# Exploring a minibinder against a DUF1565 domain-containing protein

The target is a DUF1565 domain-containing protein from Methyloceanibacter.

Target sequence: MTWYVDPKTGLDSNDGRTPETAFKTLSHAIGAASKGDTVLLAAGAYDQDLPRLVGAARVARVTVGVVGGH

Starting binder sequence: SEKEILEEIEKLLDEMIEALEKGEENVPEIMKELMKKLEQIKEPNEPISALKAIGPYLSELIEEEDYKENKEIIKKNIKTMKKLVEEIKKQ

Backbone model:
């Protein structure tokens, strides 16, 4: 499954399933994803948005990529 | 300089891919050096911001005892970081 993150227009309350309904933060998307999922990042500022993901459960093993490929 | 730091980061990313492919035991040590270099970059811009967000996540993946079973996922994350470094260097 593929999840979308957009720090400019996204909301962590979105479902993260399309670029138009992207999450706001990378850390939220990683928490929502399952092993083998892909998280795609839109262009934008990713302020140190990654609190430590450990502490509640094992970190999901996902591929992080970038939207657009350019 | 930032350019020198970015070149060192790129080398560490390449070393990590090679170590993963060879099954070497030093991948966690390379990851620690990568995190130190990432912290040295002080200028926020869009690719640097994304690069600094992925680093801690990659570190958590490599801290798992069975990370070698997920070599391909880890390599894909490293390749994303390499793309970001290339974009920063174009600026």
């Amino acid at each position: 499954m593929t999840w979308y993150v957009d720090p400019k227009t996204g909301l962590d309350s979105n479902d993260g399933r399309t670029p138009e309904t992207a999450f706001k933060t990378l850390s939220h998307a990683i928490g929502a994803a399952s092993k083998g999922d892909t998280v795609l990042l839109a262009a934008g500022a990713y302020d140190q948005d990654l609190p430590r993901l450990v502490g509640a459960a094992r970190v999901a093993r996902v591929t992080v990529g970038v939207v657009g490929g350019h | 300089s930032e350019k020198e730091i970015l070149e060192e980061i790129e080398k560490l990313l390449d070393e990590m891919i090679e170590a993963l492919e060879k099954g070497e035991e030093n991948v966690p040590e390379i990851m620690k050096e990568l995190m130190k270099k990432l912290e040295q970059i002080k200028e926020p811009n869009e690719p640097i911001s994304a690069l600094k967000a992925i680093g801690p996540y990659l570190s958590e993946l490599i801290e798992e005892e069975d990370y070698k079973e997920n070599k391909e996922i880890i390599k894909k994350n490293i390749k994303t970081m390499k793309k970001l470094v290339e974009e920063i260097k174009k600026q």

All structures and binding effects described here are computed predictions rather than experimental measurements.

## 1. What do the binder replacements A50D and K76R do together?

Result: The mutant ranks far lower than the starting design, which remains the template, the best design so far. In the template, A50 of helix 3 rests against target Y46, and K76 of helix 4 against target T63. The mutant cannot be placed reliably on the target. A charged aspartate may be unwelcome beside the aromatic ring, but this pair alone cannot show which replacement is responsible.

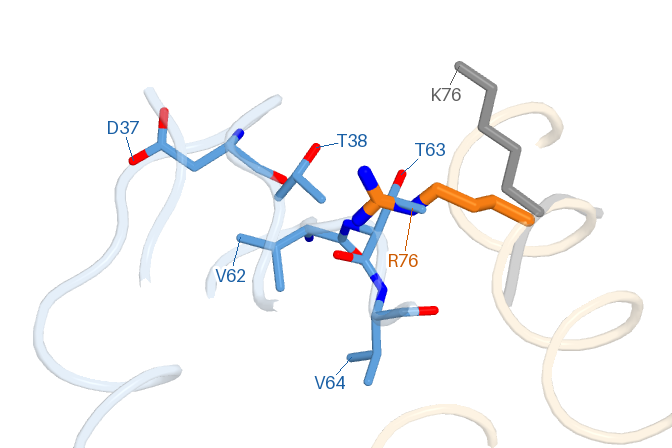
K76R near target V62, T63 and V64, with the mutant laid onto the template's pose, the old side chain gray, the new one orange and target residues blue. Dashes in these pictures mark polar contacts in a single prediction; the text counts only contacts that most of the models share.

## 2. How does A53I in helix 3 fare?

Result: Predicted binding is reduced, and the template stays. Binder A53 only grazes target L26 and Y46. Isoleucine offers more hydrophobic surface, yet no dependable binding pose emerges, so it may be too large or wrongly shaped for the space.

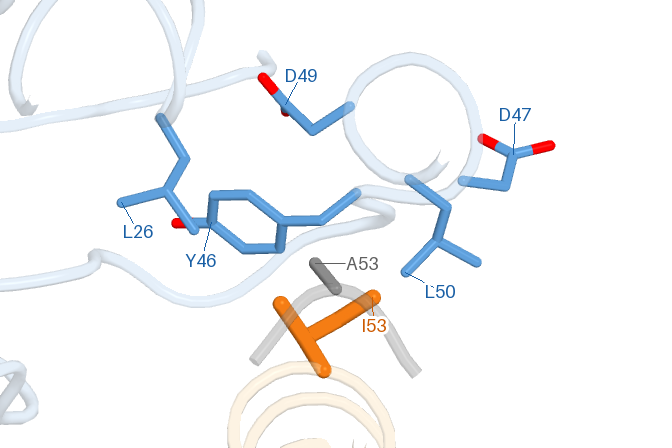
A53I with target L26, Y46 and L50.

## 3. What does K76R do on its own?

Result: Predicted binding is essentially unchanged, so K76R is not adopted. Arginine keeps the positive charge and lies against target T63 as lysine does, while binder N70 gains a hydrogen bond to target K35. This tolerance points to A50D as the likely cause of the drop in mutant 1.

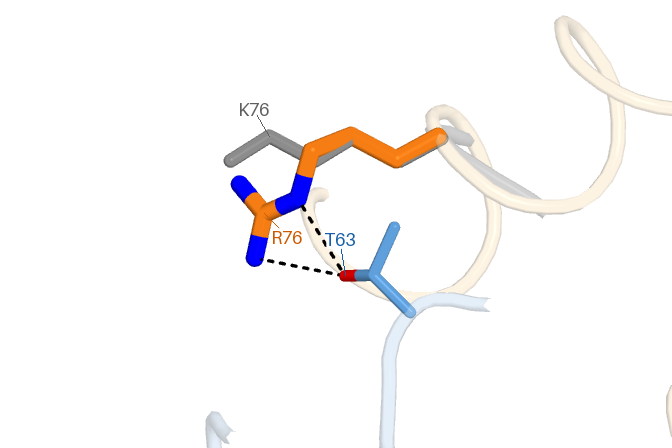
K76R with target T63.

## 4. What is the effect of S49R in helix 3?

Result: This mutant is expected to be a weaker binder and is set aside. Binder S49 sits against target A45 and Y46 and hydrogen-bonds to the Y46 backbone. With arginine, the pose becomes uncertain. A long, charged side chain probably cannot reproduce serine's close approach to this loop.

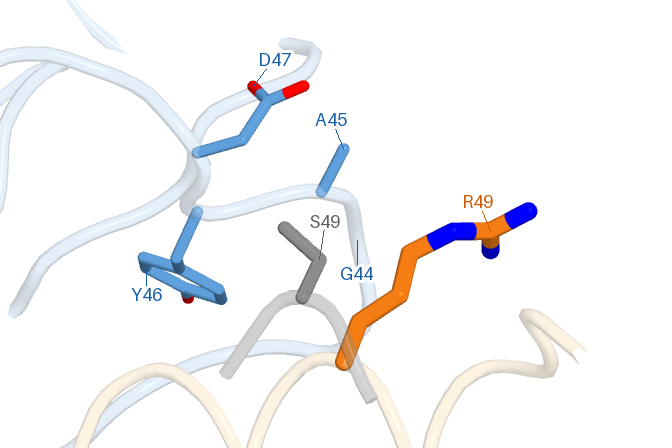
S49R with target G44, A45, Y46 and D47.

## 5. What happens with K83Y in helix 4?

Result: The mutant ranks higher and becomes the template. Binder K83 has no persistent contact with the target, whereas tyrosine lies against V66, G69 and H70 at the target's C-terminal end. Its broad ring plausibly extends the interface over surface that the flexible lysine leaves uncovered.

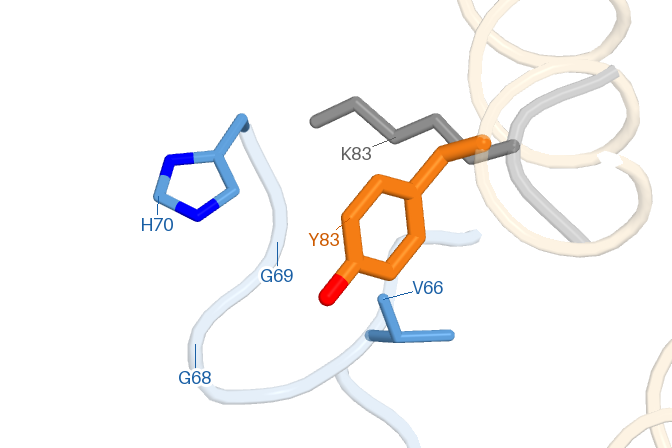
K83Y with target V66, G69 and H70.

## 6. How does T80L in helix 4 compare?

Result: Predicted binding is greatly reduced, and T80 stays. This binder threonine nestles against target V64 and G65 and hydrogen-bonds to the V64 backbone. The leucine mutant has no reliable pose. Leucine is larger and has no hydroxyl, so it may both crowd the target's strand and leave a backbone group without a partner.

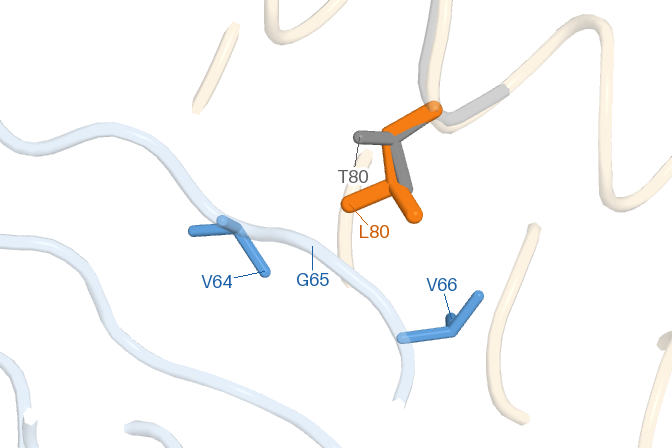
T80L near target V64, G65 and V66, with the mutant laid onto the template's pose.

## 7. What comes of pairing E60F with N77L?

Result: The pair ranks lower, and neither replacement is kept. Binder E60 in helix 3 just brushes target V59, while N77 in helix 4 hydrogen-bonds to the backbone of target V62 and V64. The mutant's placement is uncertain. Leucine cannot form those side-chain bonds, which is a plausible cost, but phenylalanine's share is unknown.

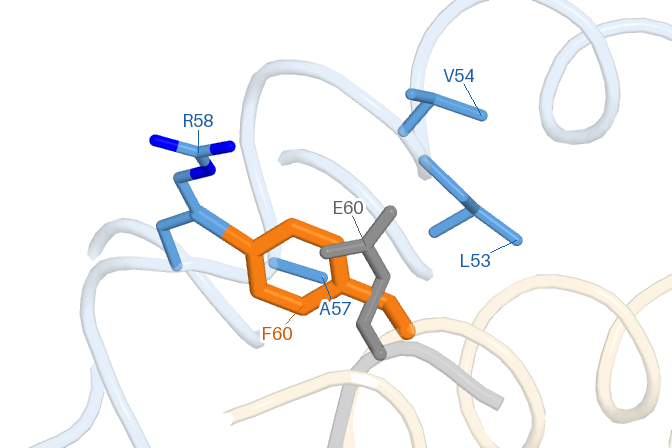
E60F with target L53, V54, A57 and R58.

## 8. How do A53V and N70D perform together?

Result: Predicted binding is improved, and both replacements enter the template. Binder A53 rests on target Y46, and valine also reaches target L26 and L50. In helix 4, D70 keeps asparagine's contact with target R61 and adds salt bridges to K35 and R61. Meanwhile, binder A50 loses touch with target Y46, and binder E64 loses its salt bridge to R61.

Valine may fill the hydrophobic patch without the extra bulk of isoleucine, and aspartate complements the nearby positive charges. Either or both could account for the gain.

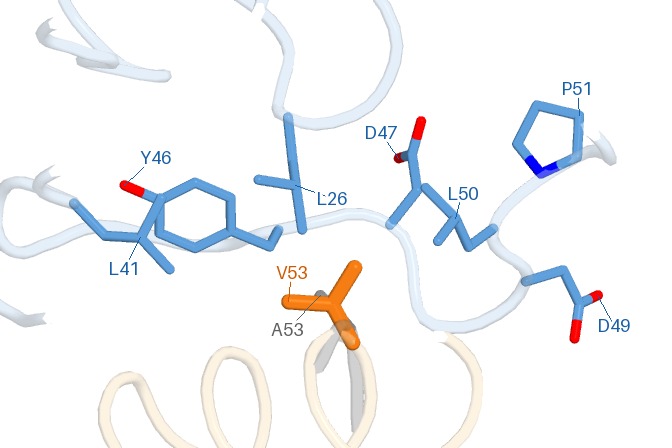
A53V with target L26, Y46 and L50.

## 9. What does V53Y do?

Result: A weaker binder is expected, so valine stays. Tyrosine still touches target L26, Y46 and L50 and adds a hydrogen bond to the L26 backbone, while binder S49 picks up contact with Y46. These contacts do not explain the decline, though the isoleucine result also hints that room here is limited.

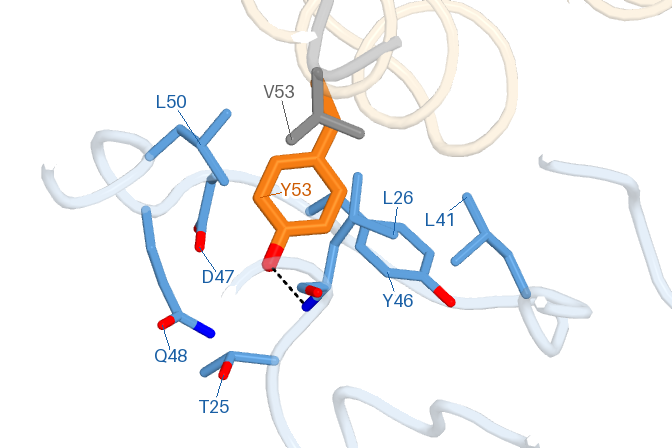
V53Y with target L26, Y46 and L50.

## 10. What happens when Y83K restores the original lysine?

Result: The mutant ranks lower, and the template keeps Y83. The binder's tyrosine covers target V66 and G69, but lysine only skims G69 and H70. A hydrogen bond appears between binder E60 and the backbone of target G55, evidently without compensating. Together with mutant 5, this supports the value of the ring's packing.

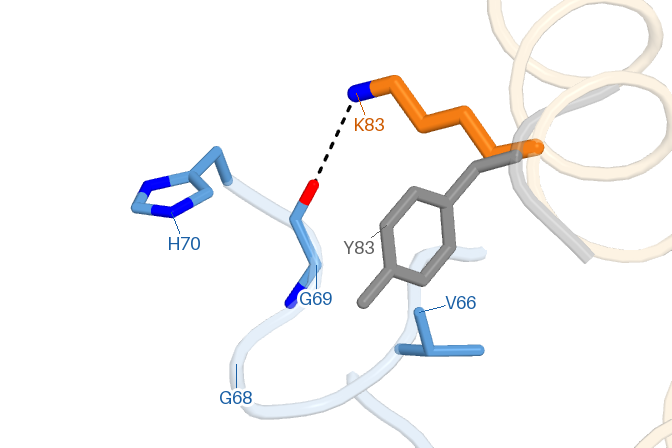
Y83K with target V66, G69 and H70.

## 11. How does K52L in helix 3 fare?

Result: It ranks about level with the template and is not carried forward. Binder K52 has no lasting target contact, and leucine only grazes target Q48. The backbone of binder S49 gains a hydrogen bond to Q48, and binder A50 again meets target Y46. Leucine probably buries too little surface here to matter.

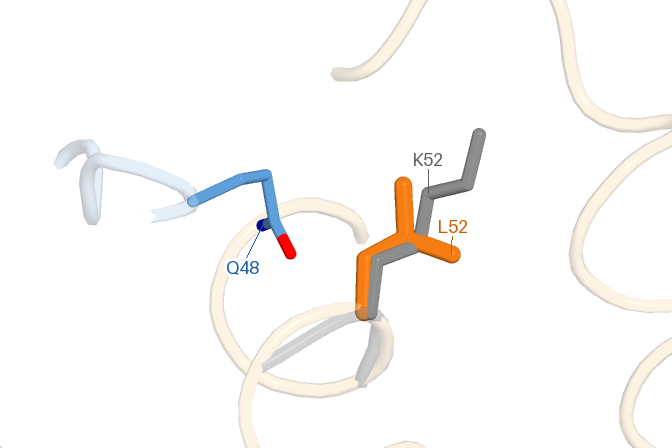
K52L with target Q48.

## 12. What is the combined effect of S49L and V53M?

Result: The mutant is expected to be a much weaker binder, and the template stands. Binder L49 still touches target A45 but lacks serine's hydrogen bond to the Y46 backbone. Binder M53 meets target L26, Y46 and L50, just as valine does. The missing bond and the added bulk may both matter, but their effects cannot be separated.

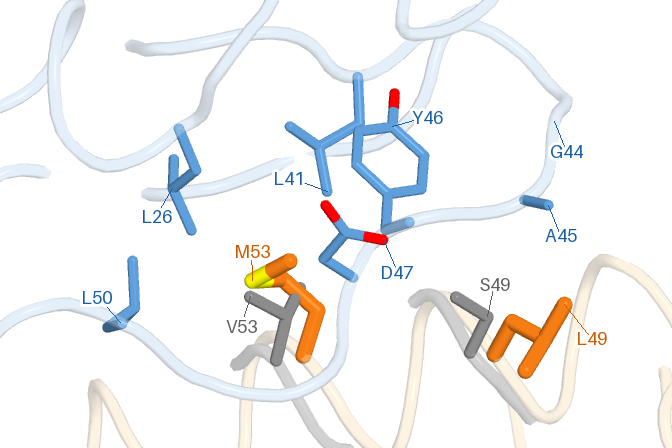
S49L and V53M with target L26, A45, Y46 and L50.

## 13. What does L61E in helix 3 do?

Result: Predicted binding is reduced, so leucine stays. Binder L61 lies along target R61. Glutamate keeps that contact and adds a hydrogen bond through its backbone, but forms no salt bridge. Nearby, binder Y57 loses its contact with target V59 and its hydrogen bond to the A60 backbone. Leucine's nonpolar surface may support this region better than an opposite charge does.

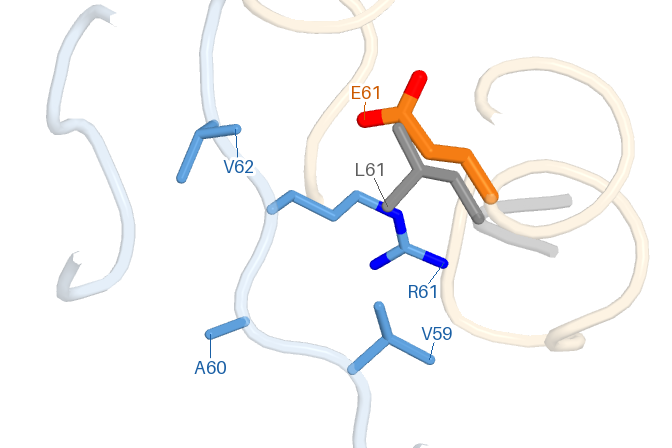
L61E with target V59, A60, R61 and V62.

## 14. How does S49V compare?

Result: This mutant ranks lower and is dropped. Valine keeps the contact with target A45 but has no hydroxyl to bond to the Y46 backbone. Binder V53 also loses contact with target L26, and binder I54 with target L41. Even a modestly larger, nonpolar residue seems to unsettle how helix 3 sits.

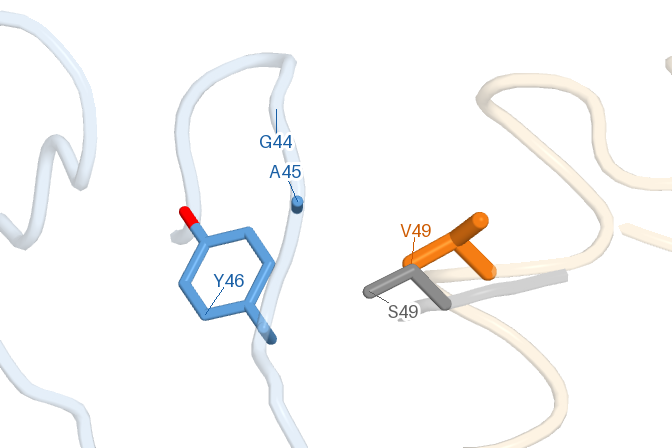
S49V with target G44, A45 and Y46.

## 15. What happens with S49N and V53D together?

Result: Predicted binding is sharply reduced, and neither replacement is retained. Binder N49 preserves the hydrogen bond to the target Y46 backbone and leans on Y46 instead of A45. Binder D53 touches target L50 but loses valine's contacts with L26 and Y46. The salt bridge from binder E46 to target K8 also disappears. Placing a charge in a hydrophobic patch is a likely penalty, although asparagine may contribute too.

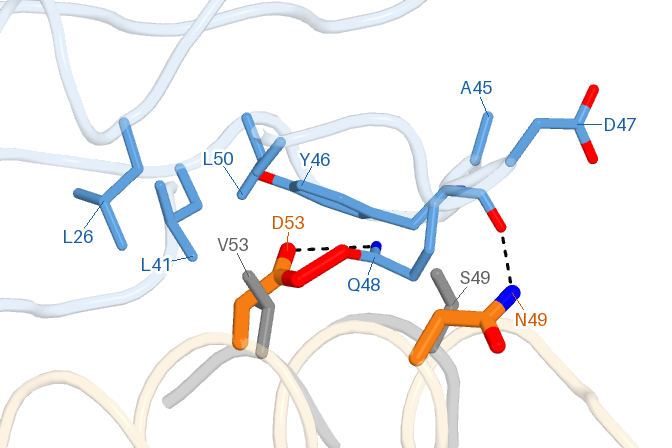
S49N and V53D with target L26, A45, Y46 and L50.

## 16. What is the effect of N77M?

Result: The mutant is expected to bind more weakly, so N77 remains. Methionine lies against target T63 and V64 but gives up asparagine's hydrogen bonds to the V62 and V64 backbone. Binder I73 shifts from target V62 to T63, and binder T80 reaches target V66. Binder Y57 loses its bond to target A60, and binder D70 its salt bridge to target K35. In line with mutant 7, nonpolar packing seems a poor substitute for pairing with this backbone.

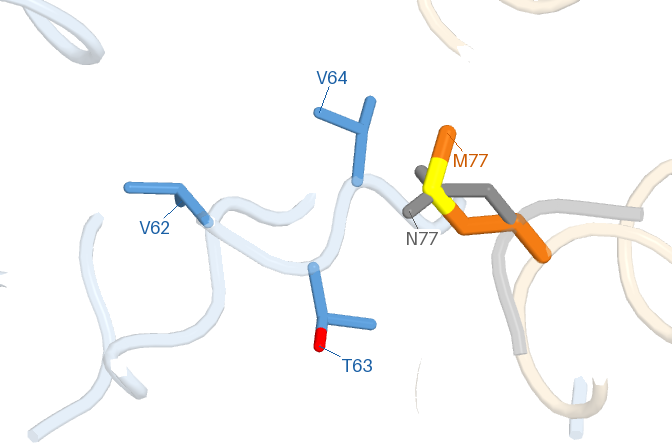
N77M with target V62, T63 and V64.

## 17. How does Y57I in helix 3 fare?

Result: Predicted binding is improved, and this mutant becomes the template. Binder Y57 touches target I30, V59, V62 and V64 and hydrogen-bonds to the A60 and V62 backbone. Isoleucine keeps I30 and V64, adds target L53 and gives up the rest.

Along the helix, binder E46 gains contact with target A45, and binder S49 moves from A45 to target Y46 and D47. Binder I54 no longer touches target L41, and binder D70 no longer rests on target R61. The smaller side chain may let helix 3 settle more snugly, outweighing the lost hydrogen bonds.

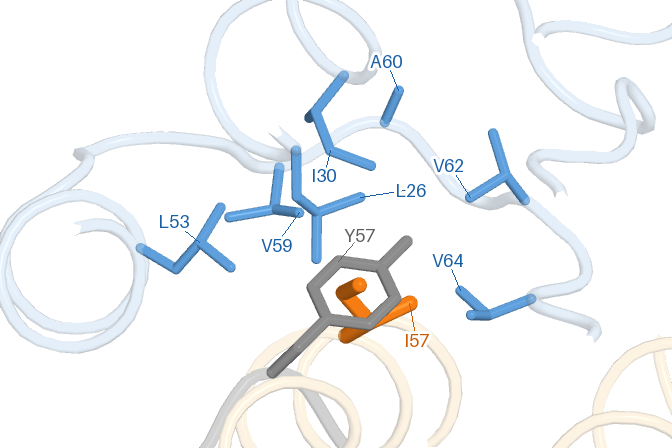
Y57I with target I30, L53, V59, V62 and V64.

## Which design ranks highest overall?

Mutant 17, carrying A53V, Y57I, N70D and K83Y, ranks far higher than the starting design, and its interface is predicted with confidence.

Final binder sequence: SEKEILEEIEKLLDEMIEALEKGEENVPEIMKELMKKLEQIKEPNEPISALKVIGPILSELIEEEDYKEDKEIIKKNIKTMKYLVEEIKKQ

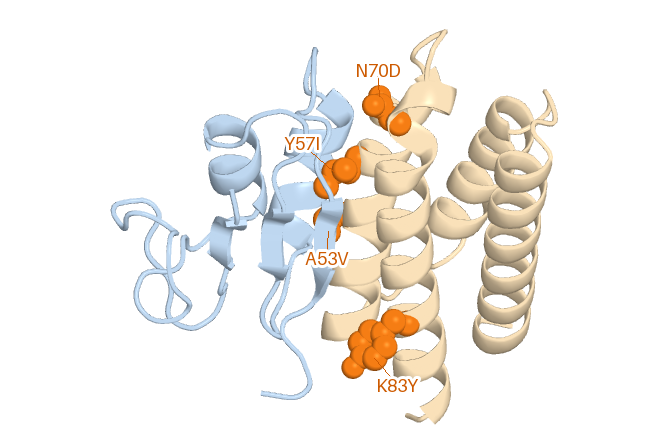
The whole final complex, with the target pale blue, the binder pale orange and side chains that differ from the start as orange spheres.

## What does this target want from a binder?

The predictions favor compact hydrophobic side chains along binder helix 3. V53 fits among target L26, Y46, L50 and L53, and I57 meets target I30, L53 and V64. Binder A50, I54 and P56 add to this surface, and leucine is preferred to glutamate at binder position 61, beside target R61.

They also favor small polar residues facing the target's backbone: S49 at target Y46, N77 at V62 and V64, and T80 at V64. Farther along helix 4, tyrosine at binder position 83 covers target V66. Acidic binder residues pair with the surrounding positive charges, E46 with target K8, E64 with R61 and D70 with K35, although D70 and V53 are only seen to help as a pair.

The modelled results argue against nonpolar replacements at binder positions 49, 77 and 80, arginine at 49, side chains larger than valine at 53, and probably aspartate at 50 or 53. K52L and K76R make little difference. An added hydrogen bond does not guarantee a higher rank, and at positions 53 and 57 a good fit appears to matter more.